Student: A tryptophan sits in a loop at this binding site, on a DUF2087 domain-containing protein from a Bacillota bacterium. The binder is a nanobody.

Target: MMDLLRQELKDYMDSEDRLLVWPCGRRYRDLALEYIASKFETGRSYTLQEVNAIINRFHSFDQAAMLRSELFENGLLDCTSDGSEYWKVGP

Starting nanobody: QVQLQESGGGLVQAGGSLRLSCVASGRTFGDYQDVWFRQAPGKERKFVAAIMGGKPNYAESVKGRFTISRDNAKNTVHLQMNSLKPEDTAVYYCHSQLLGTYNDYWGKGTQVTVSS

This is the structural model for those sequences.
Amino acid sequence: MMDLLRQELKDYMDSEDRLLVWPCGRRYRDLALEYIASKFETGRSYTLQEVNAIINRFHSFDQAAMLRSELFENGLLDCTSDGSEYWKVGP
Amino acid sequence: QVQLQESGGGLVQAGGSLRLSCVASGRTFGDYQDVWFRQAPGKERKFVAAIMGGKPNYAESVKGRFTISRDNAKNTVHLQMNSLKPEDTAVYYCHSQLLGTYNDYWGKGTQVTVSS
């Protein structure tokens, strides 16, 4: 699965596993968000700073806040109402 | 409404250079991601270079040869293409997106042909 996501996104990525661009079109945006979400562990709690650090490791266009918001809005991450704790959404 | 117009394409020998421009009109103020894509005959449209917040990013196949830049005063994005190869032959498209929205815009494209 991870190899398939990476392969689908390869033309948007560098040799260090970072997304180089916020993709155009809904399909590739969904793939990009799933790729970033795949770097989070199920059953682990993260601070805002930890979430941003993971997101920044895997993209290079300086939009961690936008990507974090997209991950939340697309149901891939969730958080407490005050934003103090984040976790990966999963069954 | 937002319109993008590419220019600067043409025929060039391998090893040569071209400079593409994309002029935007009707754009509101905001944070835009501006991107160059290219499409070779019979192939999918592929990412070439992007600029957002003054930070450029490049596809591996063009890194070190192409330079993207933006002149915000003129609403123009440039792609300086050096050391051109026959495999760079494609229609080059300008794309622009206002961050925080789903509104994105495409130019009509400009042909670049690199002969060996």
């Amino acid at each position: 699965m991870m190899d398939l996501l990476r392969q689908e996104l390869k033309d948007y990525m560098d040799s260090e596993d970072r997304l180089l661009v916020w993709p155009c079109g809904r399909r590739y945006r969904d793939l990009a968000l799933e790729y970033i979400a795949s770097k989070f562990e199920t059953g682990r709690s993260y601070t805002l700073q930890e979430v941003n650090a993971i997101i920044n490791r895997f993209h290079s266009f300086d939009q961690a806040a936008m990507l974090r918001s997209e991950l939340f809005e697309n149901g891939l991450l969730d958080c407490t109402s005050d934003g103090s704790e984040y976790w990966k959404v999963g069954p | 409404q937002v319109q993008l117009q590419e220019s600067g394409g043409g025929l060039v020998q391998a090893g040569g250079s071209l400079r593409l421009s994309c002029v935007a009109s009707g754009r509101t103020f905001g944070d835009y991601q501006d991107v160059w894509f290219r499409q070779a005959p019979g192939k999918e449209r592929k990412f070439v270079a992007a600029i957002m917040g003054g930070k450029p990013n490049y596809a591996e196949s063009v890194k070190g040869r192409f330079t993207i830049s933006r002149d915000n005063a003129k609403n123009t994005v440039h792609l300086q293409m050096n050391s051109l190869k026959p495999e760079d032959t494609a229609v080059y498209y300008c794309h622009s997106q206002l961050l925080g929205t789903y509104n994105d815009y495409w130019g009509k494209g400009t042909q670049v042909t690199v002969s060996s």

How do they meet?

Tutor: Every structure and binding effect here is calculated, not measured. The nanobody's Q33 lies against that tryptophan, the target's W22. Its framework covers Y12, L20, V21 and C24, CDR2 meets the loop around S60, and CDR3 reaches R29 and M66. Numbering is sequential along each chain; the target residues we discuss fall below 30 or from 60 to 70, and all others are the binder's.

Student: What does Q97N+D104E do in CDR3?

Tutor: It is predicted to strengthen binding and becomes the best design so far. N97 gives up the hydrogen bond to the target's R29. However, D104 only grazed C24, whereas the longer E104 rests against it and hydrogen-bonds to the G25 backbone. That reach may explain the gain.

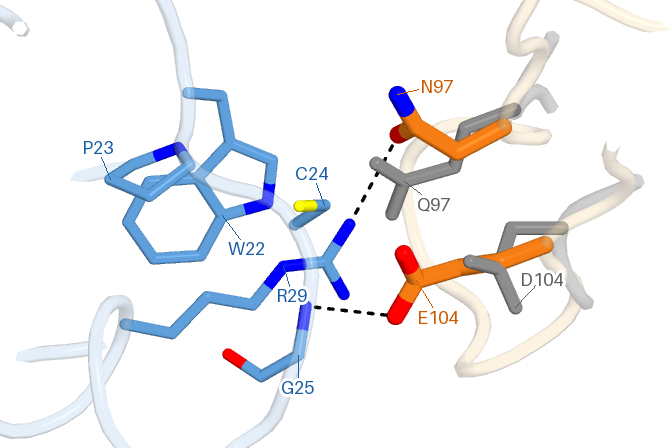
D104E and Q97N near the target's W22, C24, G25 and R29, with old side chains gray, new ones orange and target residues blue. Here and below, any dashes link polar atoms that lie close in one sampled model; the text counts only contacts that most of the models share.

Student: From there, N57R+E104I?

Tutor: That is a far poorer predicted binder. In CDR2, R57 keeps asparagine's hydrogen bonds to the target's L20 and S60, but I104 cannot make the side-chain bond to G25 and withdraws from C24. Despite new contacts elsewhere, K55 also loses its bond to S60.

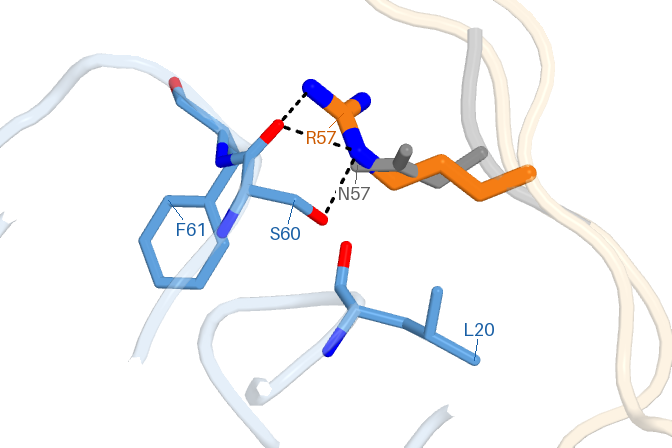
N57R beside the target's L20, S60 and F61.

Student: And M52H+K55I+Y102S+E104D?

Tutor: It comes out behind in the prediction. H52 gains a hydrogen bond to the target's F61 backbone, but I55 loses lysine's bond to S60 and salt bridge with D62, and D104 falls short of G25. Those losses plausibly outweigh the gain.

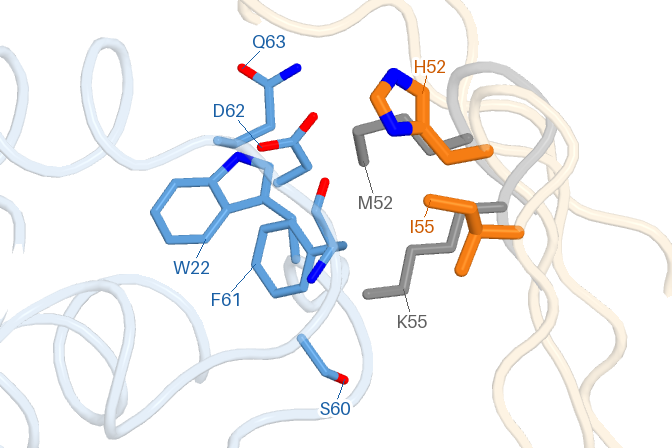
M52H and K55I near the target's S60, F61, D62 and Q63.

Student: What about M52L+T101S?

Tutor: The pair is computed to be favorable, and both mutations carry forward. Leucine lies against the target's F61 and Q63 as methionine did, and position 101 still just brushes R29, so the contacts do not explain the improvement.

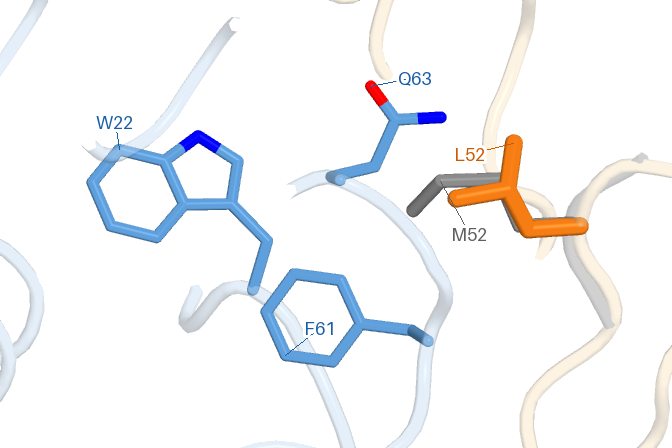
M52L with the target's W22, F61 and Q63.

Student: How does D31P+L99F fare?

Tutor: It is less likely to bind, by the model. L99 leaned on the target's Q63, while F99 also covers W22, F61 and M66. Position 31 has no lasting contact either way; perhaps proline constrains CDR1, but the two effects cannot be separated.

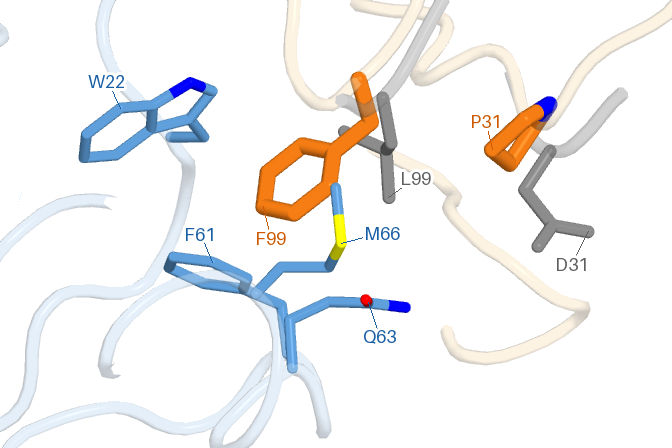
L99F and D31P near the target's W22, F61, Q63 and M66.

Student: N57L+E104I?

Tutor: Predicted binding weakens greatly, and the model cannot place the nanobody reliably. Hydrocarbon side chains cannot reproduce N57's hydrogen bonds to the target's L20 and S60, or E104's bond to G25 and the salt bridge it makes with R29 in the best design so far.

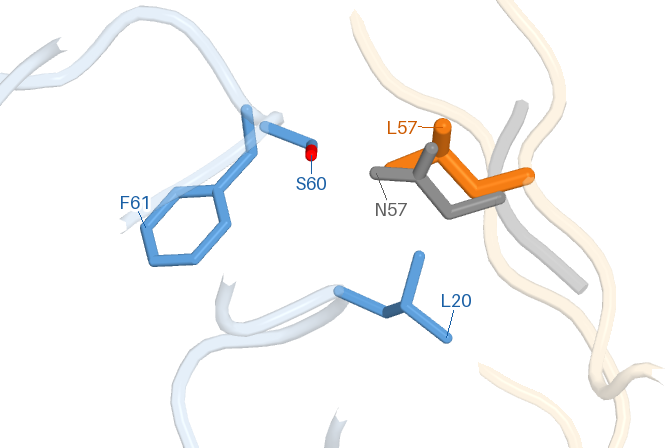
N57L with the target's L20, S60 and F61.

Student: What happens with L52F+E104L?

Tutor: It falls far behind in the prediction. F52 keeps the target's Q63 but loses F61, and L104 only skims C24 and R29, without glutamate's hydrogen bond or salt bridge. This patch seems to want a polar, charged partner.

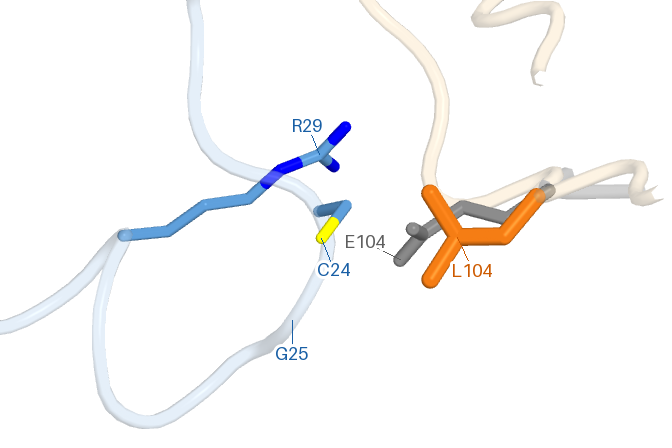
E104L beside the target's C24, G25 and R29.

Student: And N97Q+L99A?

Tutor: That is computed to be strongly unfavorable. N97 does hydrogen-bond to the target's R29 in the best design so far, and Q97 loses this, while the small A99 trades Q63 for D62. The nanobody settles differently, with Q33 leaving W22, so the effect extends beyond CDR3.

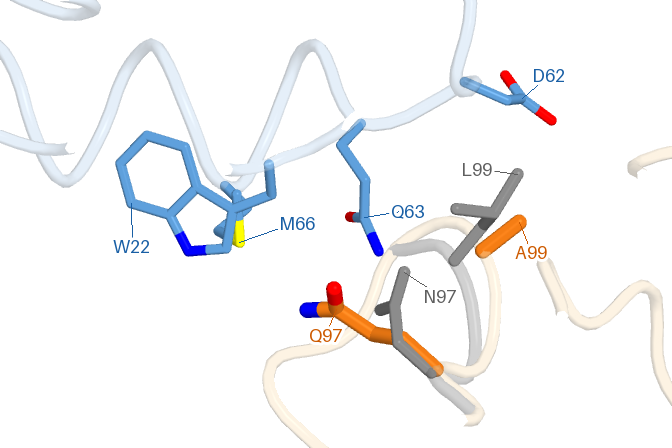
L99A and N97Q near the target's W22, D62, Q63 and M66, with the old binder overlaid on the new pose.

Student: K55G+N57D, both in CDR2?

Tutor: The mutant is much less likely to bind, by the model, and has no dependable placement. Glycine removes the lysine that reached the target's S60 and D62. Aspartate resembles asparagine in shape but lacks its hydrogen-bond donor, which probably matters opposite backbone carbonyls.

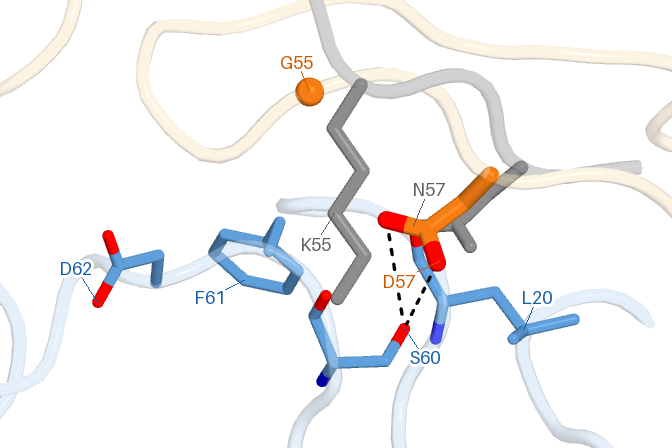
N57D and K55G with the target's L20, S60, F61 and D62.

Student: How about L52Y+N97Q+G100D+Y102S?

Tutor: It is a much poorer predicted binder. Y52 hydrogen-bonds to the target's Q63 but leaves F61, Q97 still bonds to R29, and D100 and S102 make no lasting contact. The unchanged E104 loses C24 and G25, which may be part of the cost.

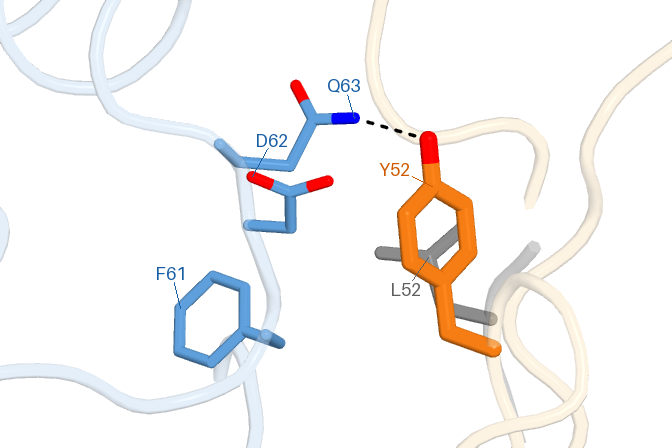
L52Y beside the target's F61, D62 and Q63.

Student: And N57S+G100F+S101G+Y102E?

Tutor: These are predicted to weaken binding sharply. F100 reaches the target's M66, G101's backbone bonds to R29, and E102 pairs with R26. Yet the short S57 keeps only the bond to L20, losing S60, while N97 lets go of R29 and E104 of C24. The new contacts apparently cannot compensate.

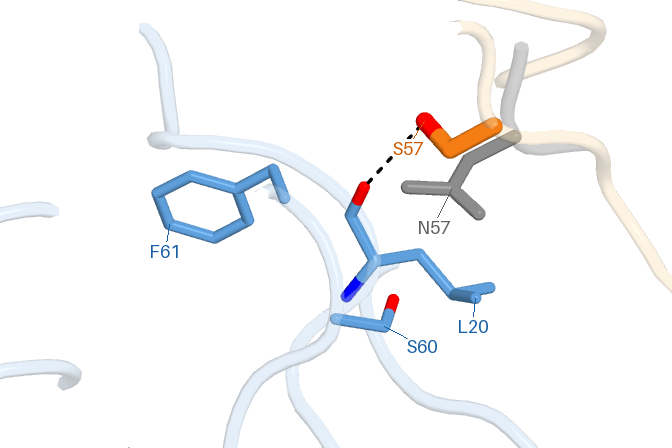
N57S with the target's L20, S60 and F61.

Student: What does K55F+N57E give?

Tutor: A strongly unfavorable prediction, with no trustworthy arrangement of the complex. Neither side chain can donate the hydrogen bonds that K55 and N57 offered the target's S60 region, and swapping a positive charge for a negative one near D62 may add repulsion.

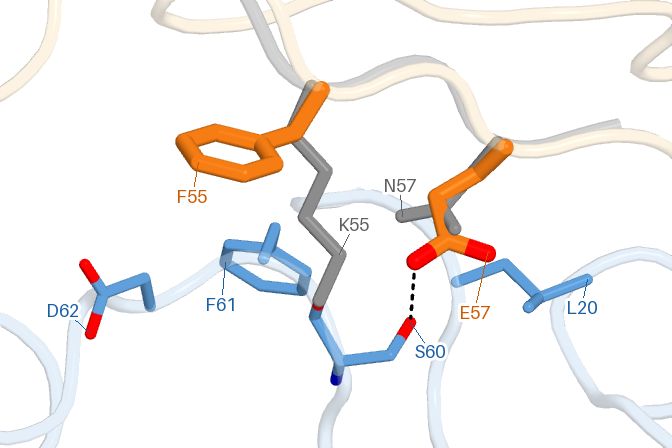
N57E and K55F near the target's L20, S60, F61 and D62.

Student: Y58Q+Y102F?

Tutor: Predicted binding is about unchanged, so neither is kept. Position 58 grazes the target's L20 either way. F102 settles against R26, where tyrosine only brushed R29, without evident benefit.

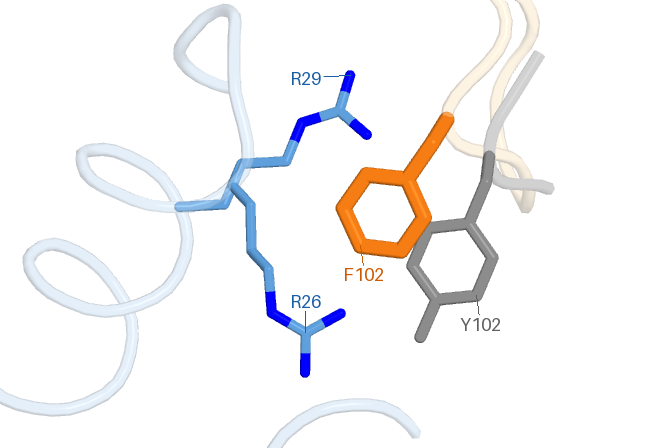
Y102F with the target's R26 and R29.

Student: And L52V+K55N+N57F+N97M?

Tutor: The prediction puts it far behind. V52 keeps the target's F61 but loses Q63, N55 loses its hold, and F57 and M97 touch L20 and W22 without their predecessors' hydrogen bonds. The nanobody repositions, breaking the framework salt bridge from K46 to the target's D11.

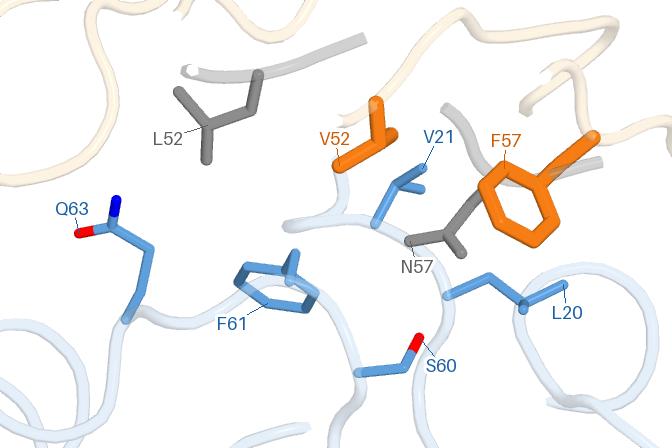
N57F and L52V near the target's L20, V21, S60, F61 and Q63.

Student: What about L99Y+G100V?

Tutor: By the model, it is far less likely to bind. Y99 keeps the target's Q63, adds M66 and bonds to W22 through its backbone, while V100 finds no partner. Meanwhile Q33, L52 and E104 lose their packing against W22, F61 and C24. Replacing the flexible glycine may reshape CDR3, though tyrosine could also be responsible.

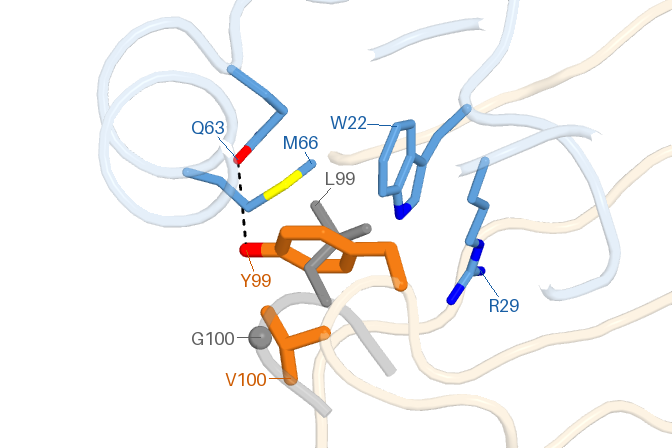
L99Y and G100V with the target's W22, R29, Q63 and M66.

Student: How does L52H+Y58L+L99F+Y102I do?

Tutor: It is a better predicted binder and becomes the best design so far. H52 hydrogen-bonds to the target's F61 backbone, F99 extends from Q63 across W22, F61 and M66, and D31 gains a bond to Q63. L58 and I102 remain peripheral, while the K55–D62 salt bridge and N97–R29 bond disappear. H52 and F99 each appeared in a losing mutant, so the accompanying mutations seem to matter.

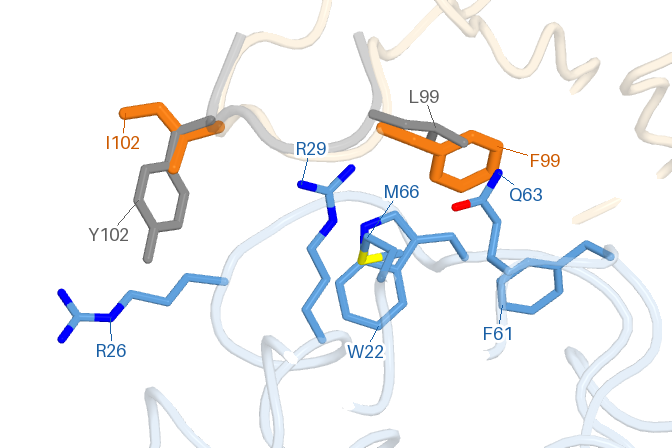
L99F and Y102I near the target's W22, R26, R29, F61, Q63 and M66.

Student: From that design, G53D+K55I?

Tutor: The pair is predicted to weaken binding. Position 53 stays out of contact, and I55 loses lysine's hydrogen bond to the target's S60 backbone. That suggests lysine is useful even without its salt bridge, although losing glycine could contribute.

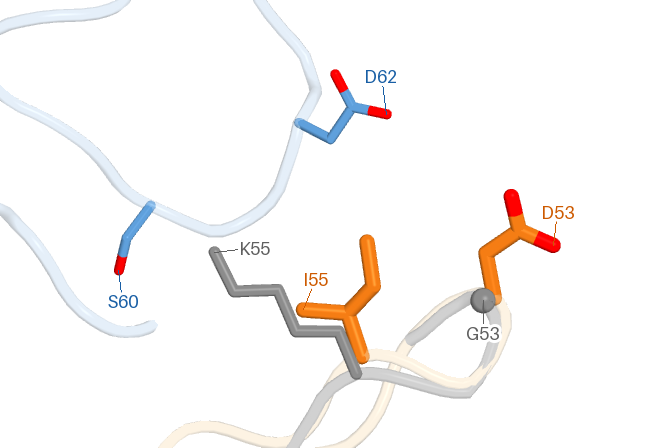
K55I and G53D with the target's S60 and D62.

Student: N57L+G100Y?

Tutor: It is computed to be highly unfavorable, and no convincing complex emerges. Leucine removes the amide that bonded to the target's L20 and S60, and tyrosine adds bulk where glycine just brushed M66. Either could be at fault.

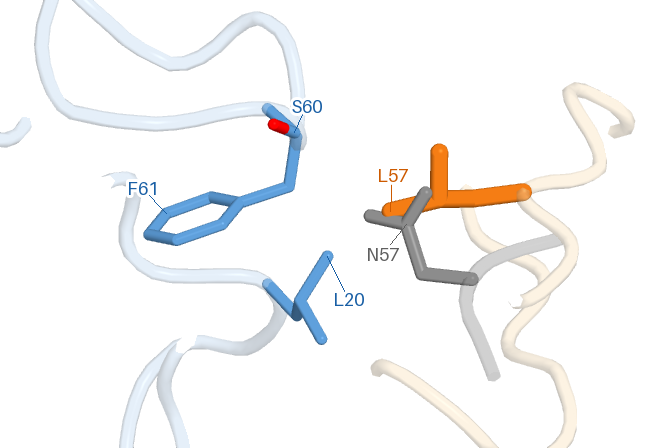
N57L beside the target's L20, S60 and F61.

Student: And L58Y+F99L?

Tutor: Restoring those starting residues makes a far poorer predicted binder. Position 58 still grazes the target's L20, and L99 retains W22, Q63 and M66 but loses F61. That points toward the aromatic ring, although position 58 may share in the effect.

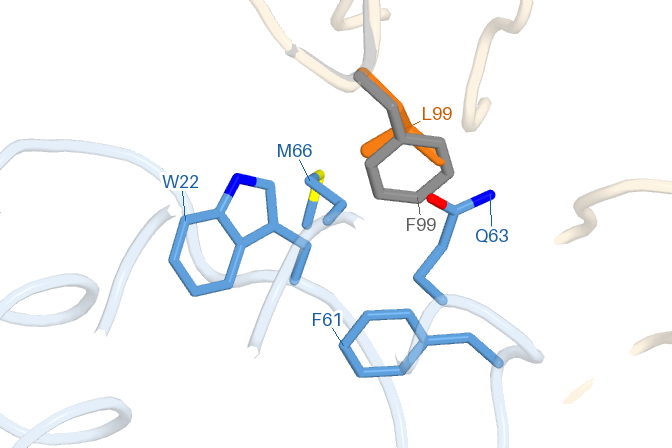
F99L with the target's W22, F61, Q63 and M66.

Student: Which design is best overall?

Tutor: The one carrying M52H+Y58L+Q97N+L99F+T101S+Y102I+D104E relative to the start. Its predicted binding is far better, and its interface is modelled with confidence.

Final nanobody: QVQLQESGGGLVQAGGSLRLSCVASGRTFGDYQDVWFRQAPGKERKFVAAIHGGKPNLAESVKGRFTISRDNAKNTVHLQMNSLKPEDTAVYYCHSNLFGSINEYWGKGTQVTVSS

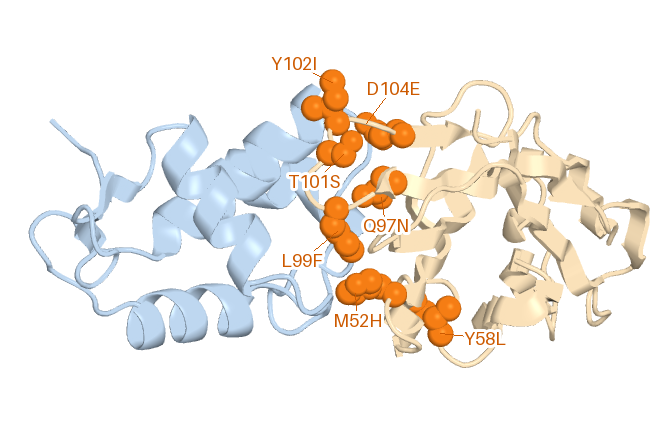
The whole final complex, with the target pale blue, the binder pale orange and side chains that differ from the start as orange spheres.

Student: So what does this target want?

Tutor: The predictions favor polar side chains that reach its loop backbones: the binder's N57 at L20 and S60, K55 at S60, H52 at F61, and E104 at G25, with its charge beside R29. They favor phenylalanine at 99, spanning the target's W22, F61, Q63 and M66, at least alongside H52, L58 and I102. Around these, the binder's Q33 holds W22, F37 and F47 cover Y12, H95 and W106 flank C24, and K46 pairs with D11, though none of those was varied.

Positions 58, 101 and 102 make little contact and look more tolerant. The predictions argue against hydrophobic replacements at 55, 57 or 104, acids at 57, shortening E104, and replacing G100. Since mutations always came in groups, these preferences are inferred from recurring patterns.